# Reading a Nanobody Interface, One Edit at a Time

## The surface the binder covers

The target is a TNase-like domain-containing protein. The surface in play mixes grease with polar groups. Leu36, Phe72 and Ile85 form an oily patch, with Met1 and Leu112 further out. Asn97, Asn99 and Gln100 offer hydrogen-bonding groups, Tyr87 offers an aromatic ring, and Glu110 brings a negative charge.

The binder is a nanobody, a single antibody domain that usually grips with three loops. Here, residues are numbered sequentially along each chain.

Target sequence: MYTYNAQIVDVYDGDTVTAIVDLGFHVQIEIKLRLLGINTPEINSTDSAKAKMARDYLRKLTLNQKVEIQTFKDKAEKYGRYLAIIYIKDQYGNKENVNQMMLNSGYAKEYL

Starting binder sequence: EVQLVESGGGLVQAGGSLRLSCVASGITLSTFLNAWYRQPPGNERDWVATIGRSSTKYADSVKGRFTVSRDNAKNTLYLQMNSLEPEDTATYYCWDFNYPIWGQGTLVTVSS

In the starting model, the first loop placed Phe32 against target residues Gly37, Leu103 and Glu110, and Leu33 against Leu112. The second loop reached Glu110 and Leu112 through Arg53 and Lys57. The third loop did much of the work: Trp95 and Phe97 covered the oily patch, Asn98 bonded to Asn97, and Pro100 sat on Gln70 and Tyr87.

The structures and the effects on binding described here all come from computer prediction; they are plausible estimates, not laboratory measurements. Each candidate was compared with the working design, the best version so far.

## Paired edits across the loops

The first candidate combined Gly52 to Lys, in the second loop, with Pro100 to Ser, in the third. Introduced into the working design, the pair was predicted to produce a large loss in binding, so neither edit was kept. Gly52 had only grazed target Glu110 and Leu112, while Pro100 had rested on Gln70 and Tyr87. The model gave no trustworthy placement for the new side chains, so the contacts cannot say which edit did the harm.

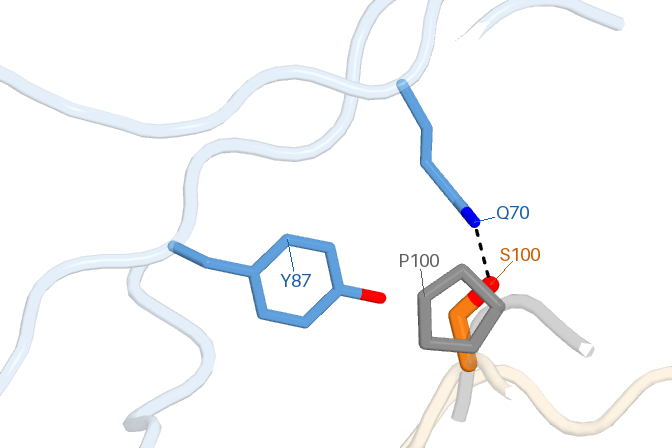
Close-up of Pro100 to Ser beside target Gln70 and Tyr87, with the old side chain gray, the new one orange and the target's residues blue. Here and below, any dashes link polar atoms that lie close in one sampled model; only those that persist from model to model count as bonds in the text.

Next came Leu33 to Ala in the first loop, together with Asn98 to Phe in the third. In this computational screen, the combination was predicted to weaken binding severely, and the working design stayed as it was. Leu33 had covered target Leu112, and Asn98 had hydrogen-bonded to Asn97. Ala offers less greasy surface and Phe cannot make a side-chain hydrogen bond, so both swaps plausibly cost something. With no reliable pose, their shares remain unknown.

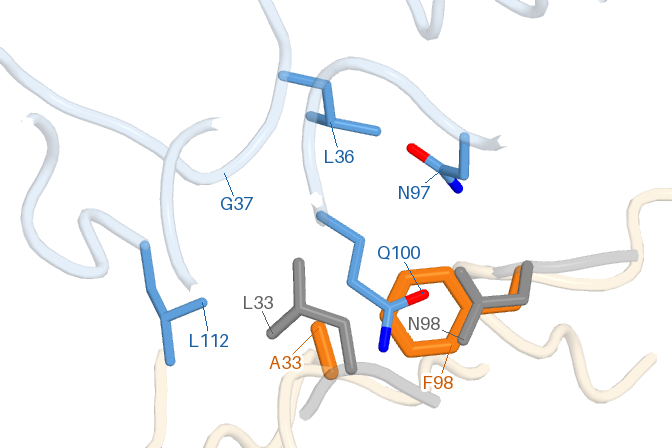
Close-up of Asn98 to Phe and Leu33 to Ala, with target residues Leu36, Gly37, Asn97, Gln100 and Leu112.

The third candidate paired Gly52 to Glu with Phe97 to Tyr. This double variant was modelled as strongly affinity-lowering and was set aside. Phe97 had been buried among Leu36, Ile85, Asn97, Asn99 and Gln100, with its backbone bonded to Tyr87 and Asn97. The new arrangement could not be modelled with confidence. One possible problem is that Glu52 brings a negative charge towards the target's own Glu110, but Tyr97 may equally be to blame.

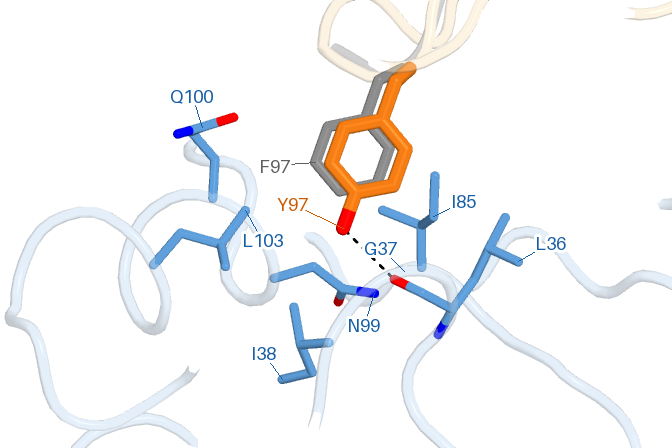
Close-up of Phe97 to Tyr, with target residues Leu36, Gly37, Ile38, Ile85, Asn99, Gln100 and Leu103.

## The third loop along Asn97 and Tyr87

Asn98 to Thr is worth a look, because it was predicted to improve binding to the target, and it joined the working design. Asn98 had hydrogen-bonded to target Asn97 through its side chain; with Thr98, the bond came from the binder's backbone instead. Nearby, Phe97 lost its contact with Leu36. One bond traded for another and one contact lost do not explain a gain, so the reason stays open.

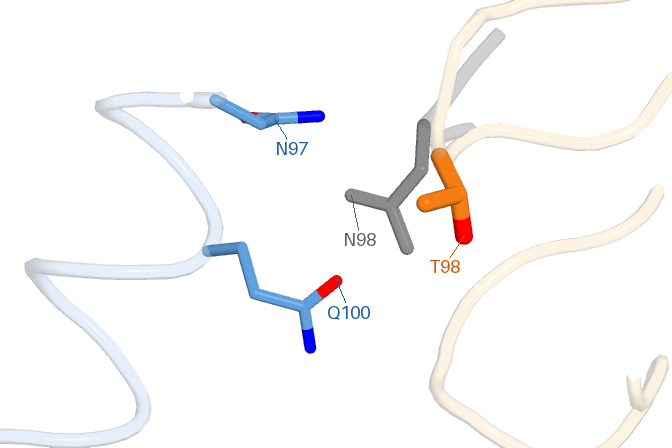
Close-up of Asn98 to Thr, with target residues Asn97 and Gln100.

Pro100 to Asn followed. By the model's estimate, this edit appeared neutral for binding, and Pro100 was retained. Pro had rested on target Gln70 and Tyr87. Asn100 kept touching Tyr87 and added hydrogen bonds to both residues, while Phe32 and Thr98 each gained a contact with Gln100. New polar bonds may simply have repaid the cost of stripping water from a polar side chain.

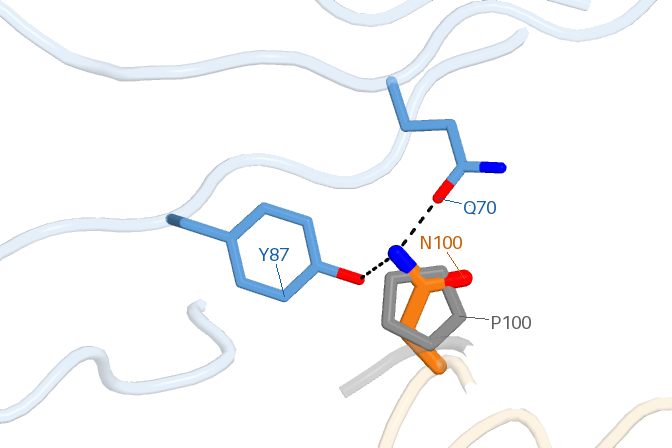
Close-up of Pro100 to Asn, with target residues Gln70 and Tyr87.

The same position was then tested with Pro100 to Arg. Introduced into the working design, it was predicted to produce a gain in binding, and Arg100 was carried forward. Its positive charge formed a salt bridge with target Glu68, and it still lay on Tyr87, though close to the like-charged Lys95. Phe32 picked up Asn97, Asn99 and Gln100 but left Glu110, while Tyr37 and Trp95 lost Phe72. The opposite charge on Glu68 probably helped.

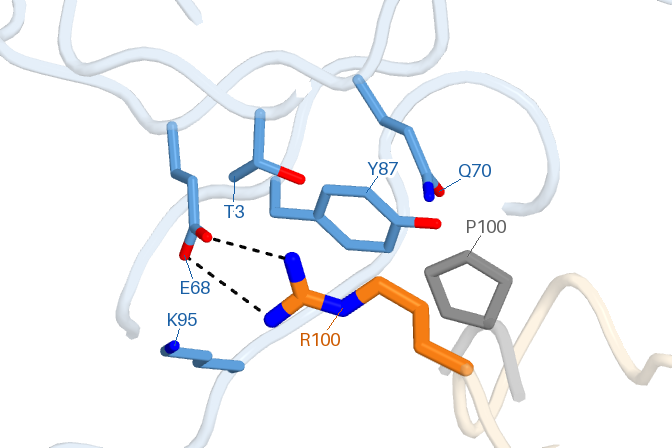
Close-up of Pro100 to Arg, with target residues Thr3, Glu68, Gln70, Tyr87 and Lys95.

Then Phe97 to Gly was combined with Arg100 to Pro, restoring the original residue at position 100. In the computational screen, this pair was predicted to strengthen binding, and both edits were adopted. The large ring of Phe97 left Leu36, Phe72 and Ile85, but the backbone of Gly97 kept its bonds to Tyr87 and Asn97. Pro100 stayed on Tyr87 without the salt bridge to Glu68. Trp95 now covered Phe72 and Ile85, and Phe32 reached Ile85 too, which may have made up for the missing ring. The two edits were not separated.

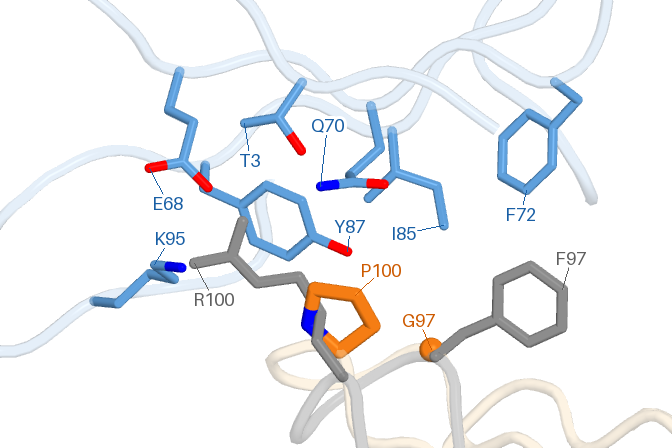
Close-up of Phe97 to Gly and Arg100 to Pro, with target residues Thr3, Glu68, Gln70, Phe72, Ile85, Tyr87 and Lys95.

## Around the helix and Glu110

Attention moved to Phe32 to Trp in the first loop, made together with Gly52 to Tyr in the second. The double variant was modelled as strongly affinity-lowering, and the working design was unchanged. Phe32 by then touched target Ile85, Asn97, Asn99, Gln100 and Leu103, a snug setting in which the bulkier Trp may not fit. Gly52 had only light contact with Glu110 and Leu112, and Tyr is far larger. No dependable pose emerged to tell the two apart.

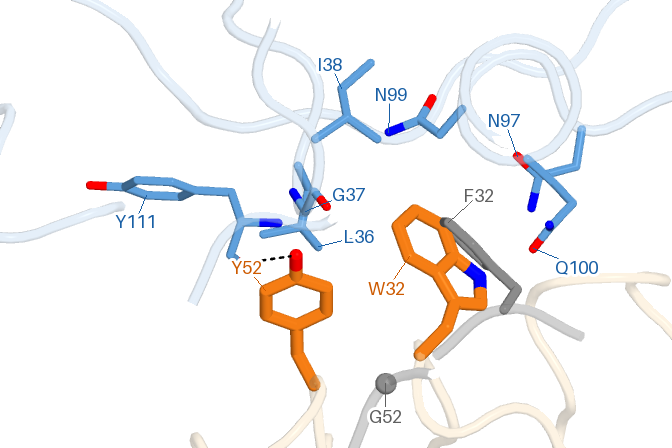
Close-up of Phe32 to Trp and Gly52 to Tyr, with target residues Leu36, Gly37, Ile38, Asn97, Asn99, Gln100 and Tyr111.

Gly52 to Ser, paired with Tyr99 to Leu, is instructive, because it was predicted to impair binding despite some new contacts; it was not adopted. Ser52 hydrogen-bonded to target Glu110 and touched Leu112, and Leu99 kept the backbone bond to Lys95. Arg53 gained a salt bridge with Glu110 but gave up Leu103 and Asn104, and Ser55 lost its backbone bond to Glu110. The losses around Arg53 may have outweighed the gains, though neither edit can be singled out.

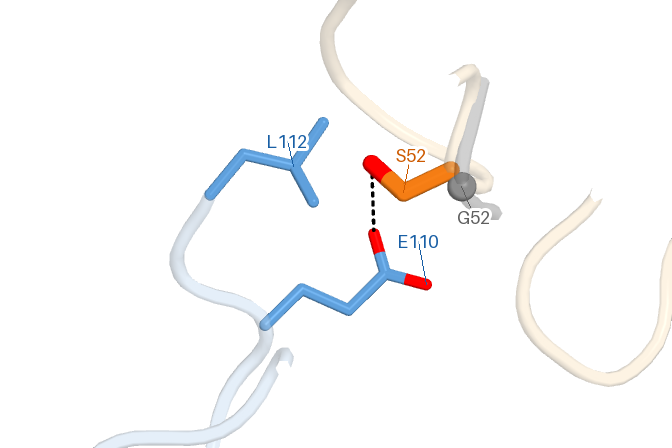
Close-up of Gly52 to Ser, with target residues Glu110 and Leu112.

A single edit in the second loop came next, Ser55 to Asn. By the model's estimate it appeared neutral, and Ser55 stayed. Ser55 had bonded to target Glu110 through both backbone and side chain while touching Leu112, and Asn55 did exactly the same. One polar side chain stood in for another, which fits the unchanged prediction.

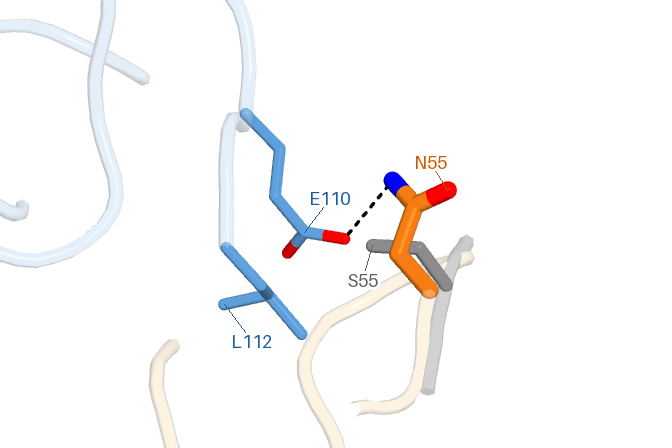
Close-up of Ser55 to Asn, with target residues Glu110 and Leu112.

Phe32 to Gln tested the first loop alone. Introduced into the working design, it was predicted to produce a large loss in binding, and Phe32 was kept. Of the five target residues Phe32 had touched, Gln32 held only Gln100. Thr98 lost its backbone bond to Asn97 and Arg53 lost Leu103, while Trp95 gained contact with Gln70. A polar chain is probably a poor replacement for a greasy ring here.

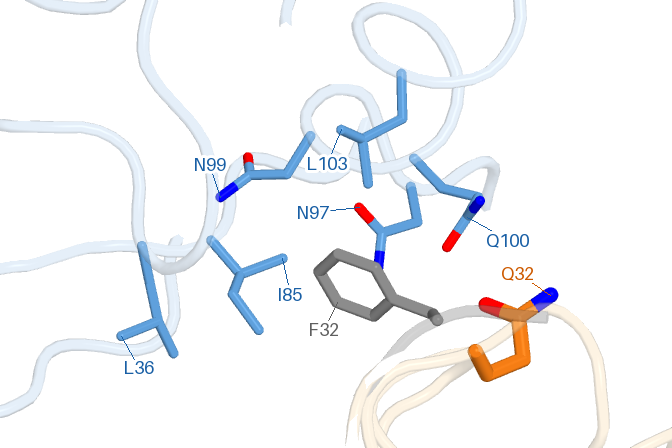
Close-up of Phe32 to Gln, with target residues Leu36, Ile85, Asn97, Asn99, Gln100 and Leu103.

## Between Lys95 and the helix

In the third loop, the candidate was Tyr99 to Met. In the computational screen it was predicted to leave binding unchanged, and Tyr99 remained. Either way, residue 99 met target Lys95 through a backbone hydrogen bond. Its side chain had no listed role at the interface, which probably explains why the swap mattered so little. Elsewhere, the binder's Asp46 gained a salt bridge with Lys73.

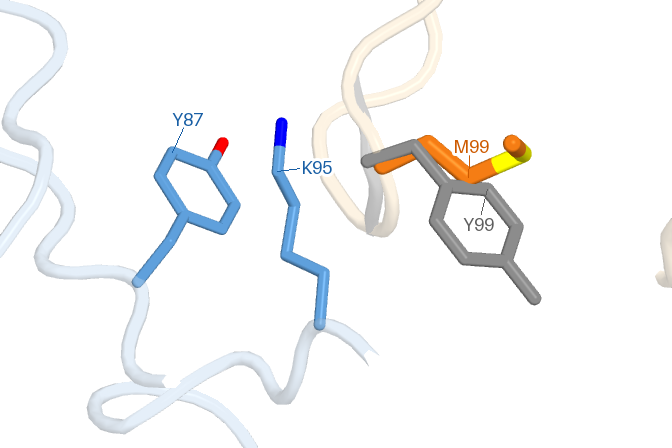
Close-up of Tyr99 to Met, with target residues Tyr87 and Lys95.

Phe32 to Leu kept position 32 greasy but removed the ring. The variant was modelled as strongly affinity-lowering, so Phe32 held its place. Leu32 touched only Leu103, giving up target residues Ile85, Asn97, Asn99 and Gln100. Thr98 again lost its backbone bond to Asn97, and Arg53 its contact with Leu103. Grease alone seems insufficient; the smaller Leu probably covers too little.

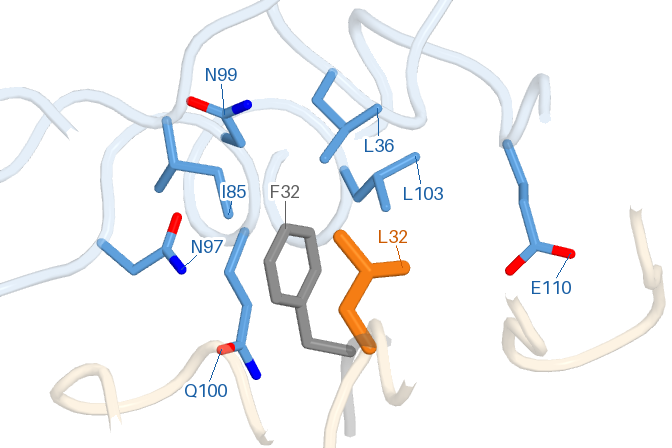
Close-up of Phe32 to Leu, with target residues Leu36, Ile85, Asn97, Asn99, Gln100, Leu103 and Glu110.

Gly97 to Leu is worth studying, because it was predicted to impair binding badly, and Gly97 was retained. Gly97 had no side chain to place and met target Tyr87 and Asn97 through its backbone. With Leu97, no reliable arrangement was found. The added bulk may clash with the present packing, even though the starting model had held a Phe at this position.

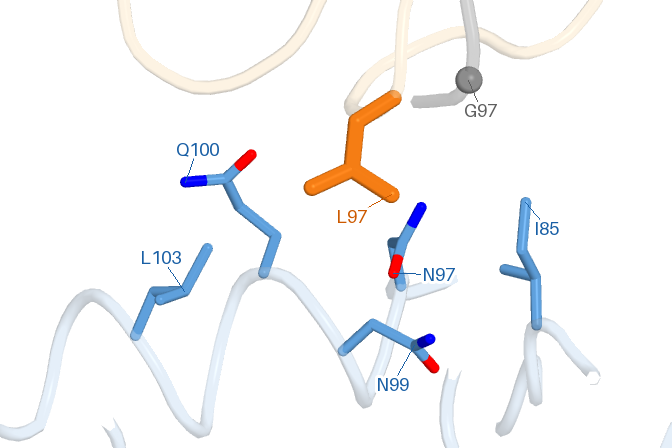
Close-up of Gly97 to Leu, with target residues Ile85, Asn97, Asn99, Gln100 and Leu103.

## Glu110 and the Asn97 edge

The second loop returned with Ser54 to Leu. By the model's estimate, the edit appeared neutral, and the working design kept Ser54. Ser54 had bonded to target Glu110 through its backbone and its side chain; Leu54 could keep only the backbone bond. That the prediction held steady suggests the side-chain bond added little.

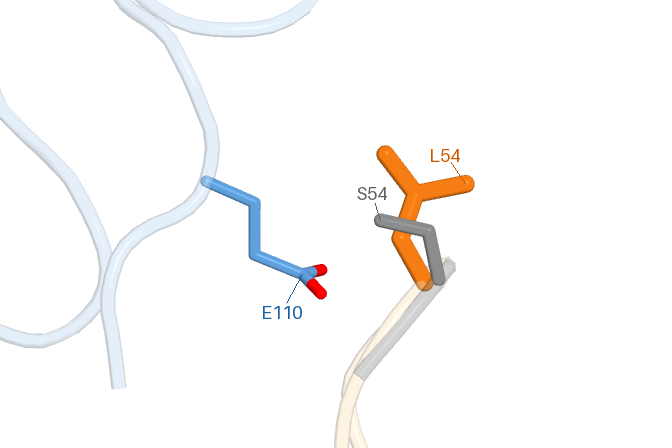
Close-up of Ser54 to Leu, with target residue Glu110.

Thr98 to Asp was then joined with Pro100 to Arg. Introduced into the working design, the pair was predicted to produce a large loss in binding, and both edits were dropped. Asp98 hydrogen-bonded to target Asn97 through its side chain. Arg100 regained the salt bridge with Glu68, lay on Gln70 and Tyr87, and bonded to Thr3, again close to Lys95. Tyr99 lost its backbone bond to Lys95. These contacts do not account for so large a drop.

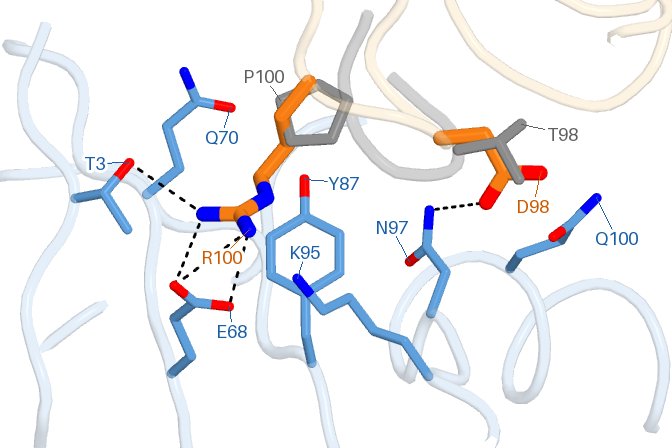
Close-up of Pro100 to Arg and Thr98 to Asp, with target residues Thr3, Glu68, Gln70, Tyr87, Lys95, Asn97 and Gln100.

Thr98 to His followed on its own. In the computational screen, it was predicted to leave binding unchanged, and Thr98 stayed. The backbone bond to target Asn97 disappeared, leaving His98 in light contact with Tyr87, Asn97 and Gln100. Tyr99 also lost its bond to Lys95, while Thr31 gained contact with Gln100. The contacts lean towards a loss, so they do not fully explain the steady prediction.

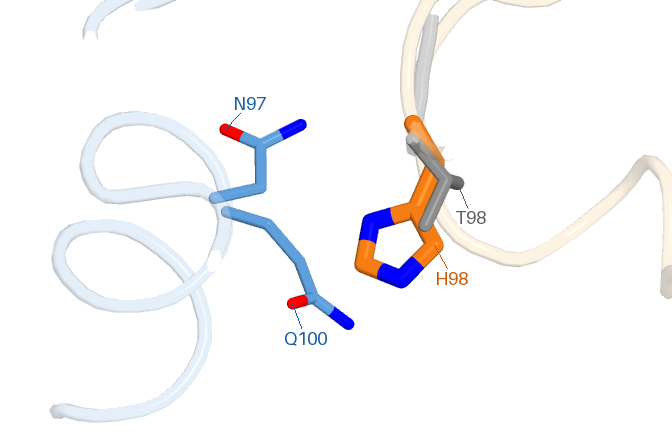
Close-up of Thr98 to His, with target residues Asn97 and Gln100.

## Facing Leu103 and Asn104

Phe32 to Met offered a longer, flexible greasy chain. The variant was modelled as affinity-lowering, and Phe32 was kept. Met32 touched target Asn97 and Gln100 but lost Ile85, Asn99 and Leu103, and Thr98 lost its backbone bond to Asn97. Met is greasy but has no ring, and it probably could not cover the same surface.

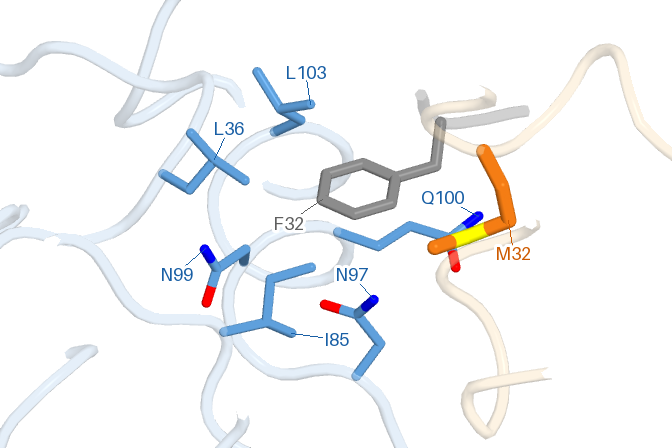
Close-up of Phe32 to Met, with target residues Leu36, Ile85, Asn97, Asn99, Gln100 and Leu103.

Arg53 to Gly stripped a long side chain from the second loop. It deserves attention, because it was predicted to impair binding, and Arg53 stayed. Arg53 had covered target Leu103, hydrogen-bonded to Asn104 and met Glu110 through its backbone. Gly53 kept only the backbone bond, so the loss probably reflects the missing side-chain contacts.

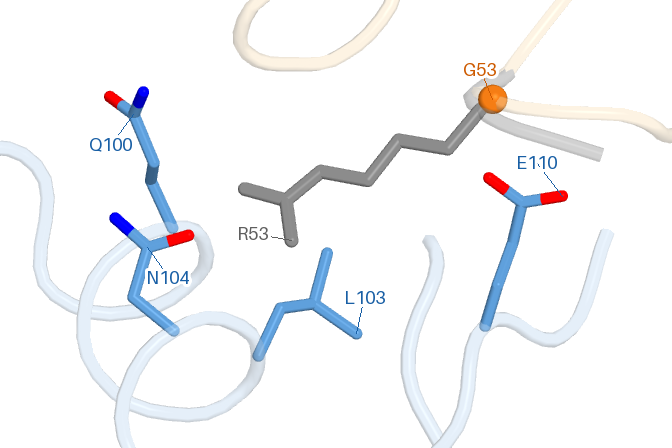
Close-up of Arg53 to Gly, with target residues Gln100, Leu103, Asn104 and Glu110.

## The finished design

The best design overall was the one that emerged from the Phe97 to Gly and Arg100 to Pro pair. It differs from the start at just two positions, Gly97 and Thr98, and is predicted to bind far better than the starting design.

Final binder sequence: EVQLVESGGGLVQAGGSLRLSCVASGITLSTFLNAWYRQPPGNERDWVATIGRSSTKYADSVKGRFTVSRDNAKNTLYLQMNSLEPEDTATYYCWDGTYPIWGQGTLVTVSS

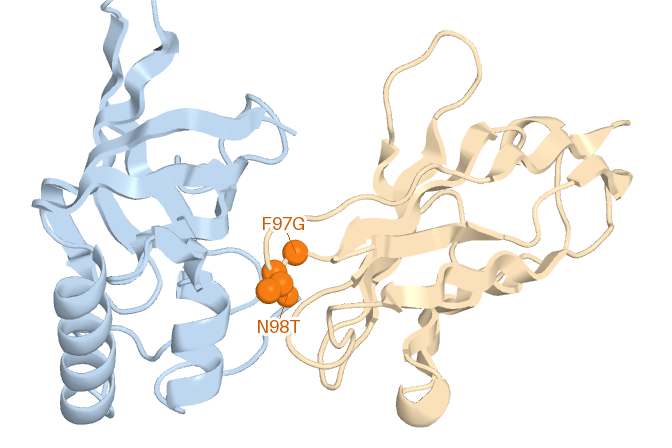
The whole final complex, with the target pale blue, the binder pale orange and the side chains that differ from the start shown as orange spheres.

## What this target wants from a binder

The predictions favor a large aromatic side chain at position 32, and specifically Phe. It spans target Ile85, Asn97, Asn99, Gln100 and Leu103, and Gln, Leu and Met all fell short. Trp also failed, but only alongside a change at Gly52. Arg53 is the second anchor: its long polar chain reaches Leu103 and Asn104, and cutting it back to Gly was predicted to cost binding.

In the third loop, the backbone matters at least as much as the side chains. Gly97 bonds to Tyr87 and Asn97 while Trp95 covers the oily patch, and adding Leu at 97 is best avoided. Gly97 arrived together with Pro100, however, so its own contribution is unproven. Thr is favored over Asn at 98, and His is tolerated there. Position 99 accepts Met, consistent with a mainly backbone role.

Position 100 depends on its surroundings. Arg helped beside Phe97, where it could pair with Glu68, but the later design did better with Pro, and Arg returned only in a poor pair with Asp98. A salt bridge alone is no guarantee.

Around Glu110, the second loop is forgiving: Ser54 accepted Leu and Ser55 accepted Asn, with backbone bonds to Glu110 intact. Gly52 calls for more caution. Every change there, to Lys, Glu, Tyr or Ser, came in a pair that was predicted to bind worse, so leaving it alone is the safer choice, although none of those edits was tested by itself.